# Side-chain replacements in a nanobody against PqqD

This site on coenzyme PQQ synthesis protein D (PqqD), from Pseudomonadota, sets acidic side chains beside hydrophobic helical surface and a stretch of strand. A binder has to cover the nonpolar parts while leaving nearby charges and backbone groups with water or a partner. All structures and binding outcomes here are computed predictions, not measurements.

Target sequence: MFSANARINKRQDQLTSEIDGKVILLEADSGKYFAFDDISTDIWNRLDTTPLLADLCNALAKDYDADLKTIQMDVYKLISMLASNNLIEISE

Starting nanobody: QLQLVESGGGLVQAGGSMRLSCAASGTLEIYSMGWHRQAPGKQRELVAKIYFSTPKYDDSVKGRFTISRDNTKNTVYLQMNSLKVEDTAVYYCAASVLFGIGSTYWGQGTQVTVSS

Numbering is sequential along each chain and follows no antibody scheme. Every replacement is in the binder, and each round builds on the best design so far and is compared with it.

## Round 1: Y to I at position 51, F to N at position 99

Together, these replacements are predicted to impair binding. In the starting design, binder Y51 in CDR2 lies against target D37, I39, S40 and I43 and hydrogen-bonds to S40. Binder F99 in CDR3 covers target F34, F36, M81 and N85. The variant cannot be placed reliably. Lost packing is a plausible cause, but neither replacement can be singled out.

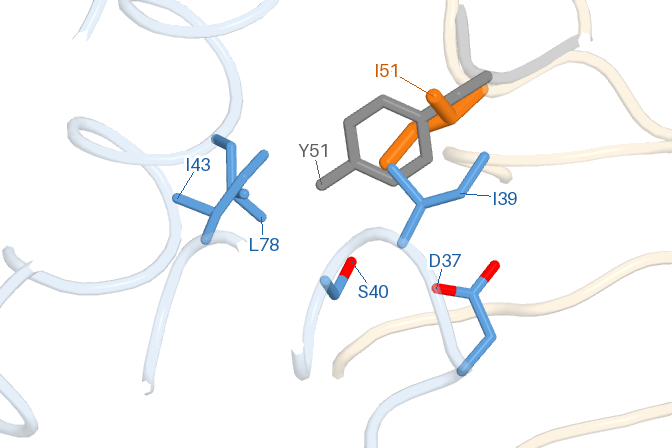
Y to I at position 51 near target D37, I39, S40 and I43, with the old side chain gray, the new one orange and target residues blue. The close-ups each come from a single predicted structure, whose polar contacts are dashed; the text follows the consensus of the predictions, so the two can differ.

## Round 2: S to D at position 32

Aspartate here is predicted to impair binding. Binder S32 in CDR1 hydrogen-bonds to target D37, whereas the variant has no dependable pose. The larger side chain may fit poorly, and its charge may repel D37.

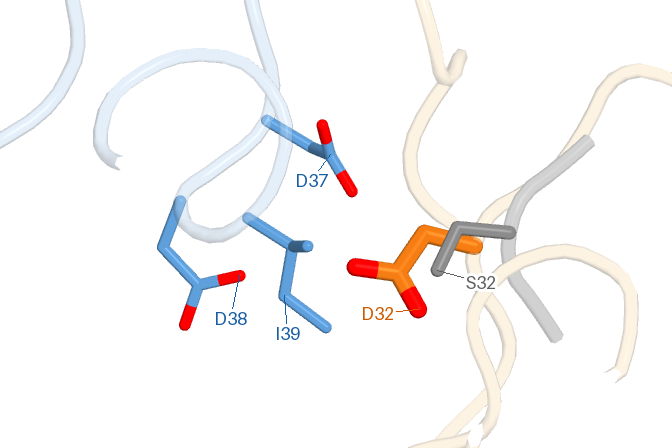
S to D at position 32 beside target D37, D38 and I39.

## Round 3: K to H at position 49, T to K at position 54

Predicted binding is greatly impaired. Binder K49 forms salt bridges with target D37 and D38, while binder T54 rests on target Y64 and A66 and hydrogen-bonds to D74. The variant's placement is uncertain. Mostly neutral histidine could weaken the charge pairing, and lysine could be too long for threonine's space.

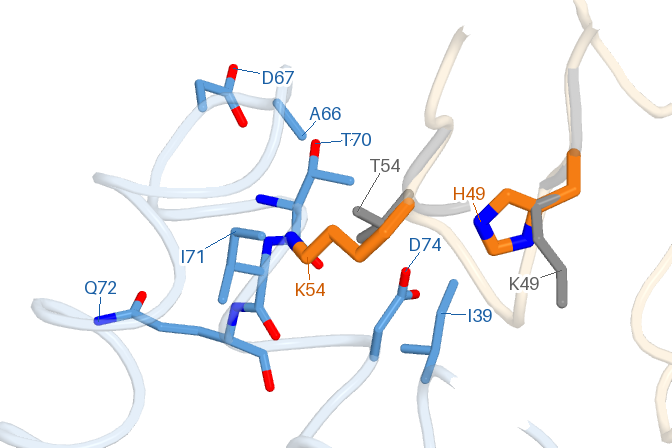
K to H at position 49 and T to K at position 54, overlaid on the earlier pose near target I39, A66 and D74.

## Round 4: Y to R at position 51, S to P at position 53

This pair is predicted to impair binding severely, and no reliable pose emerges. Arginine puts a charge where the Y51 ring meets target I39 and I43. Proline lacks an amide hydrogen and may disrupt the backbone hydrogen bond from binder S53 to target D74. Either could be responsible.

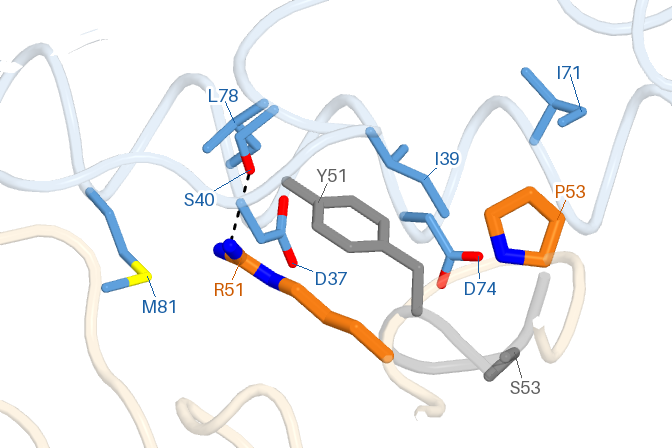
Y to R at position 51 and S to P at position 53 near target I39, D74 and L78.

## Round 5: Y to F at position 51

Removing the hydroxyl is predicted to improve binding, and F51 is carried forward. The ring gives up the hydrogen bond to target S40, keeps I39 and I43, and now reaches D74 and L78. A wholly nonpolar ring seems to settle better among these helical residues. Elsewhere, binder K62 gains a salt bridge with target D65, and binder V97 a backbone hydrogen bond with target D37.

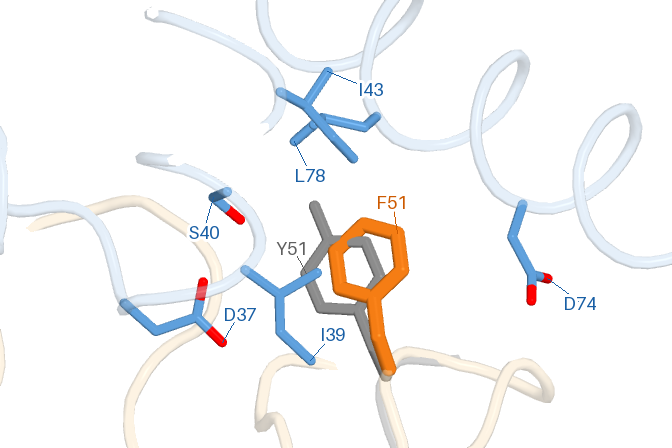
Y to F at position 51 among target I39, S40, I43, D74 and L78.

## Round 6: S to N at position 53

Predicted binding is essentially unchanged, so S53 stays. Both residues hydrogen-bond to target D74 through their backbone, which probably explains why this exchange of side chains matters little.

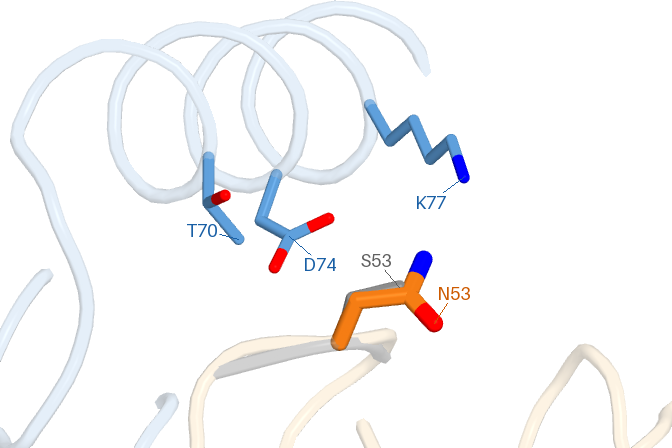
S to N at position 53 near target T70, D74 and K77.

## Round 7: G to Y at position 100

The replacement is predicted to impair binding. Binder G100 makes a backbone hydrogen bond with target A35, whereas tyrosine only grazes Y33, F34 and A35. Binder K56 and Y57 also lose their respective contacts with target D63 and D65. Glycine may allow a close approach to the strand that a bulky ring prevents.

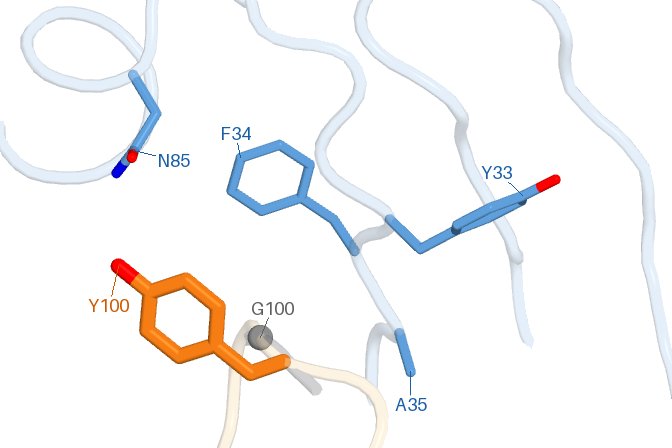
G to Y at position 100 beside target Y33, F34 and A35.

## Round 8: F to L at position 99

Leucine leaves predicted binding about the same and is not adopted. It retains the ring's contacts with target F34, F36, M81, L82 and L87 but not N85, and binder V97 loses its backbone bond to target D37. Aromaticity appears unnecessary for covering this patch.

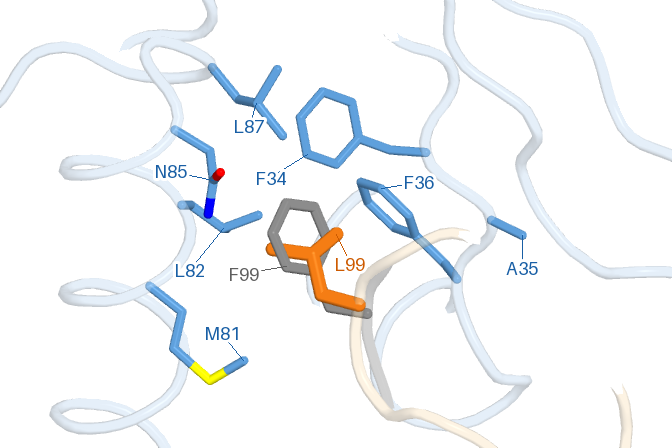
F to L at position 99 among target F34, F36, M81, L82 and L87.

## Round 9: F to G at position 51

Removing the side chain is predicted to impair binding sharply. Binder F51 contacts target I39, I43, D74 and L78, and without it the nanobody has no trustworthy placement. Glycine probably leaves that space empty and may loosen CDR2.

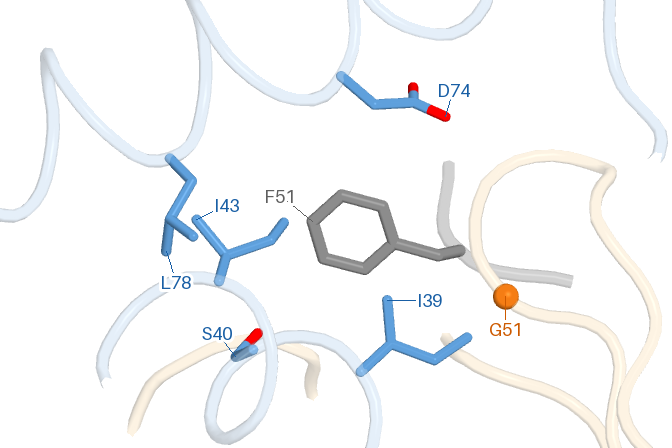
F to G at position 51 near target I39, I43, D74 and L78.

## Round 10: S to H at position 32

Histidine greatly impairs predicted binding. Binder S32 sits against target D37 and hydrogen-bonds to it, while the variant's pose is unresolved. Taken with the aspartate result, this suggests room for only a small side chain.

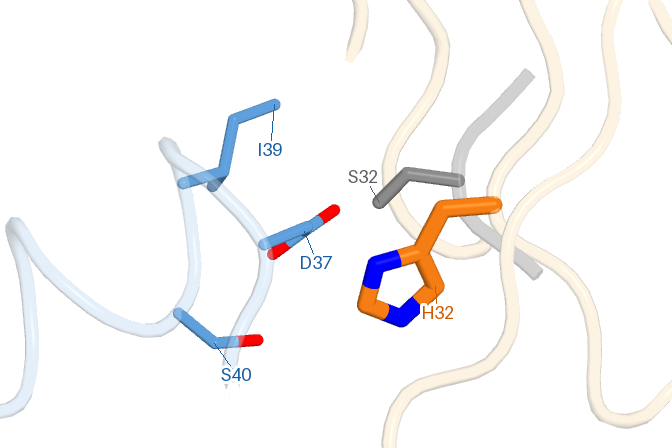
S to H at position 32 beside target D37, I39 and S40.

## Round 11: F to E at position 99

Glutamate is predicted to improve binding greatly, and E99 joins the best design so far. The pose shifts. Where phenylalanine covers the hydrophobic patch around target F36 and M81, glutamate lies along target K32 and F34 and forms a salt bridge with K32.

Binder E29 now meets target M81, and binder Y31 hydrogen-bonds to the backbone of target A35 and D37. Binder P55 loses its contacts with target D65, and binder K56 its bond to target D63. The gain may reflect both the new charge pair and the wider rearrangement.

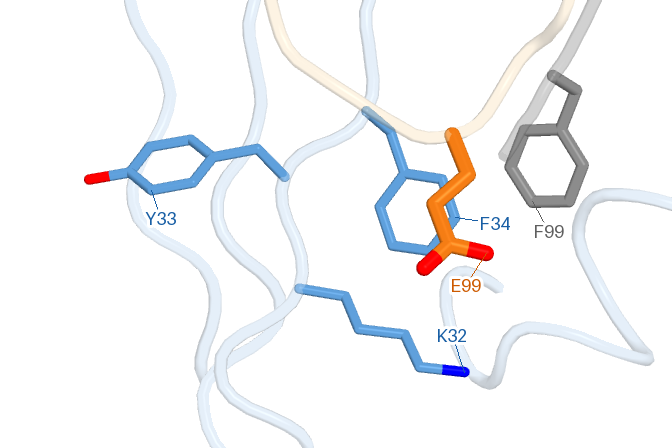
F to E at position 99 near target K32, Y33 and F34, with the old binder overlaid on the new pose.

## Round 12: Y to V at position 31, S to D at position 96

The combination is predicted to improve binding, and both replacements are kept. Binder V31 trades tyrosine's hydrogen bonds to target A35 and D37 for nonpolar contact with M81, while binder S103 picks up a hydrogen bond to the target A35 backbone. Binder S96 has no consistent contact, but D96 sits against target D37. That meeting of like charges does not explain an improvement, and neither replacement can be credited alone.

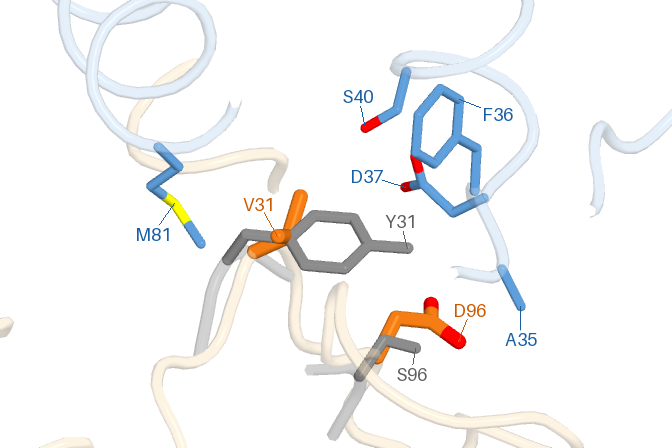
Y to V at position 31 and S to D at position 96 near target A35, D37 and M81.

## Round 13: T to Y at position 54, K to N at position 56

These replacements are predicted to impair binding substantially. Binder Y54 keeps the backbone bond to target D74, reaches I39 and bonds to the Y64 backbone, but loses threonine's side-chain bond to D74. Binder N56 makes no stable contact, giving up lysine's salt bridge with target D38. Despite new hydrogen bonds elsewhere, binder K49 also loses its bridge to target D37, and binder F51 leaves target L78. Lost charge pairing and added bulk could each contribute.

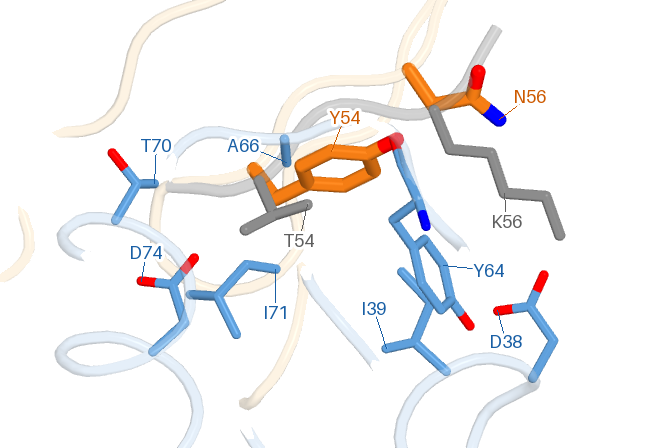
T to Y at position 54 and K to N at position 56 near target D38, I39, Y64 and D74.

## Round 14: F to R at position 51

Arginine on its own severely impairs predicted binding. It forms a salt bridge with target D37 and a hydrogen bond to S40, but abandons the ring's contacts with I43, D74 and L78. Binder S32 and K49 lose their bonds to target D37, and binder S53 its bond to target D74. The new charge seems to displace existing partners while leaving hydrophobic surface uncovered.

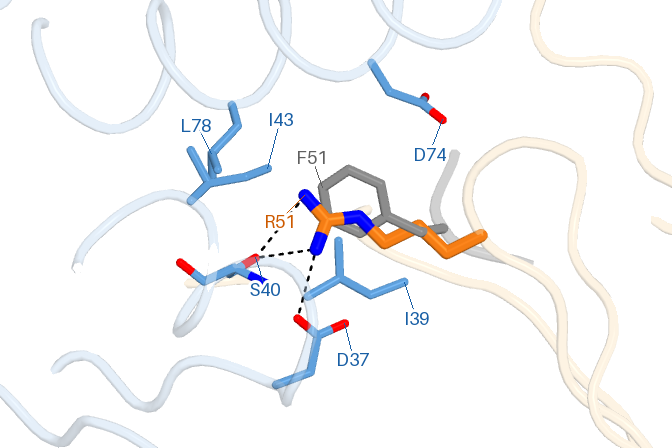
F to R at position 51 among target D37, S40, I43 and L78.

## Round 15: E to W at position 29, V to G at position 31

A large impairment of binding is predicted. Binder W29 touches target M81 as glutamate does, but binder G31 loses valine's contact there and only brushes target D37. Packing between binder L98 and target F34 disappears, as does the bond from binder S103 to target A35. A reshaped CDR1 may unsettle CDR3, through either replacement or both.

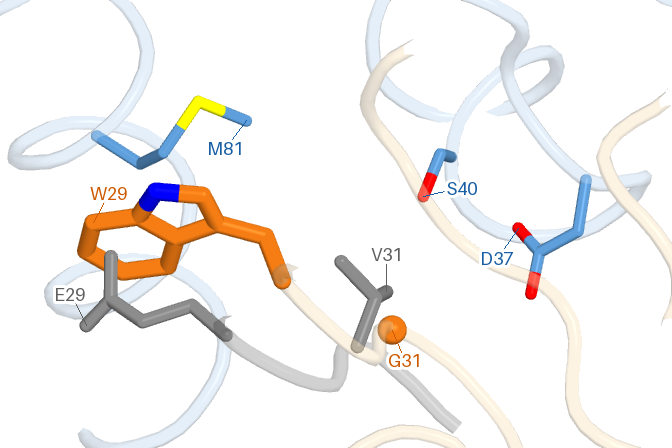
E to W at position 29 and V to G at position 31 near target D37, S40 and M81.

## Round 16: L to D at position 98

This replacement is predicted to impair binding. Binder L98 lies against target F34, F36 and M81 and pairs with the A35 backbone. Aspartate keeps all but the F34 contact and adds hydrogen bonds to target S40 and the D37 backbone, yet brings its charge close to that of D37. Binder V31 and F52 also lose contact with target M81. Repulsion and the cost of burying a carboxylate probably outweigh the added bonds.

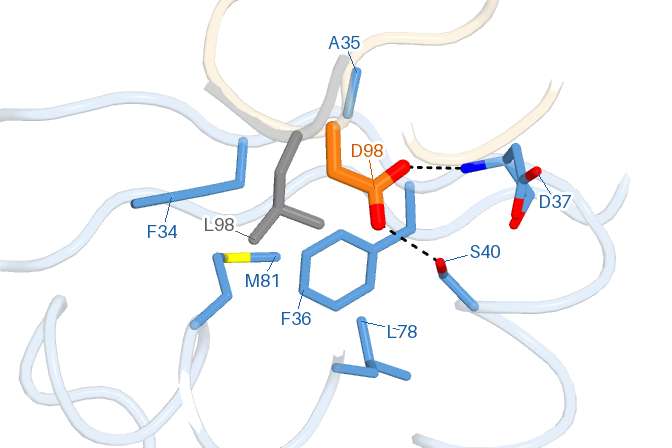
L to D at position 98 among target F34, F36, D37, S40 and M81.

## Round 17: E to L at position 29, F to S at position 51

The pair is predicted to impair binding strongly. Binder E29 rests on target M81 and binder F51 fills the space by target I39, I43 and L78, but the variant cannot be positioned with confidence. Loss of the ring is a likely cause, given the glycine result, though leucine's part is unknown.

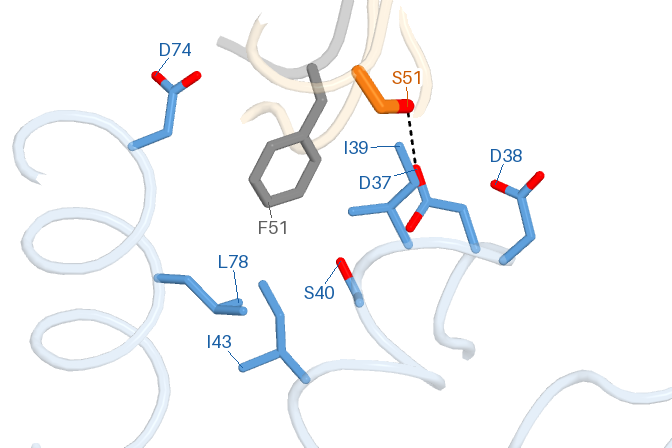
F to S at position 51 near target I39, I43, D74 and L78.

## The best design and what the predictions favor

The best design overall comes from round 12 and carries V31, F51, D96 and E99. It is predicted to bind far better than the start, with a confidently modelled interface.

Final nanobody: QLQLVESGGGLVQAGGSMRLSCAASGTLEIVSMGWHRQAPGKQRELVAKIFFSTPKYDDSVKGRFTISRDNTKNTVYLQMNSLKVEDTAVYYCAADVLEGIGSTYWGQGTQVTVSS

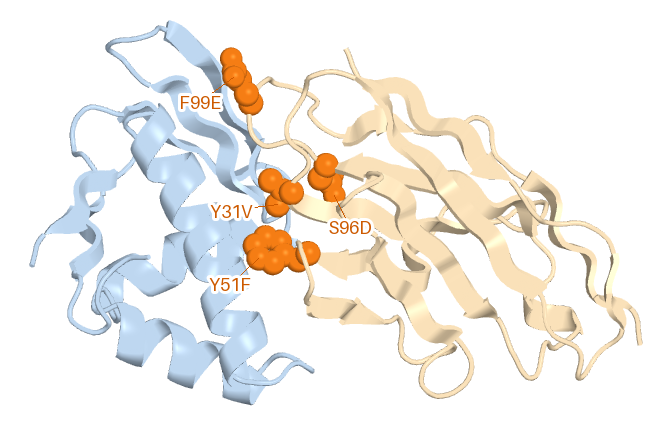
The whole final complex, with the target pale blue, the binder pale orange and side chains that differ from the start as orange spheres.

The predictions favor a nonpolar center. Phenylalanine is the best residue tried at binder position 51, facing target I39, I43 and L78. Binder L98 covers target F34 and F36 and joins binder V31 and F52 around target M81.

Around this center, they favor complementary charges: binder K49 and K56 at the target's acidic D37 and D38, and binder E99 at target K32. Close hydrogen bonding appears to suit small residues, with binder S32 at target D37, binder T54 at target D74 and binder G100 along the target strand. Binder position 53 bonds through its backbone and accepts serine or asparagine.

The predictions disfavor removing the ring or adding a positive charge at binder position 51, enlarging positions 32 or 100, and placing aspartate at 98. Acid near target D37 needs judging position by position, since it fares poorly at binder positions 32 and 98 yet belongs to a favorable pair at 96.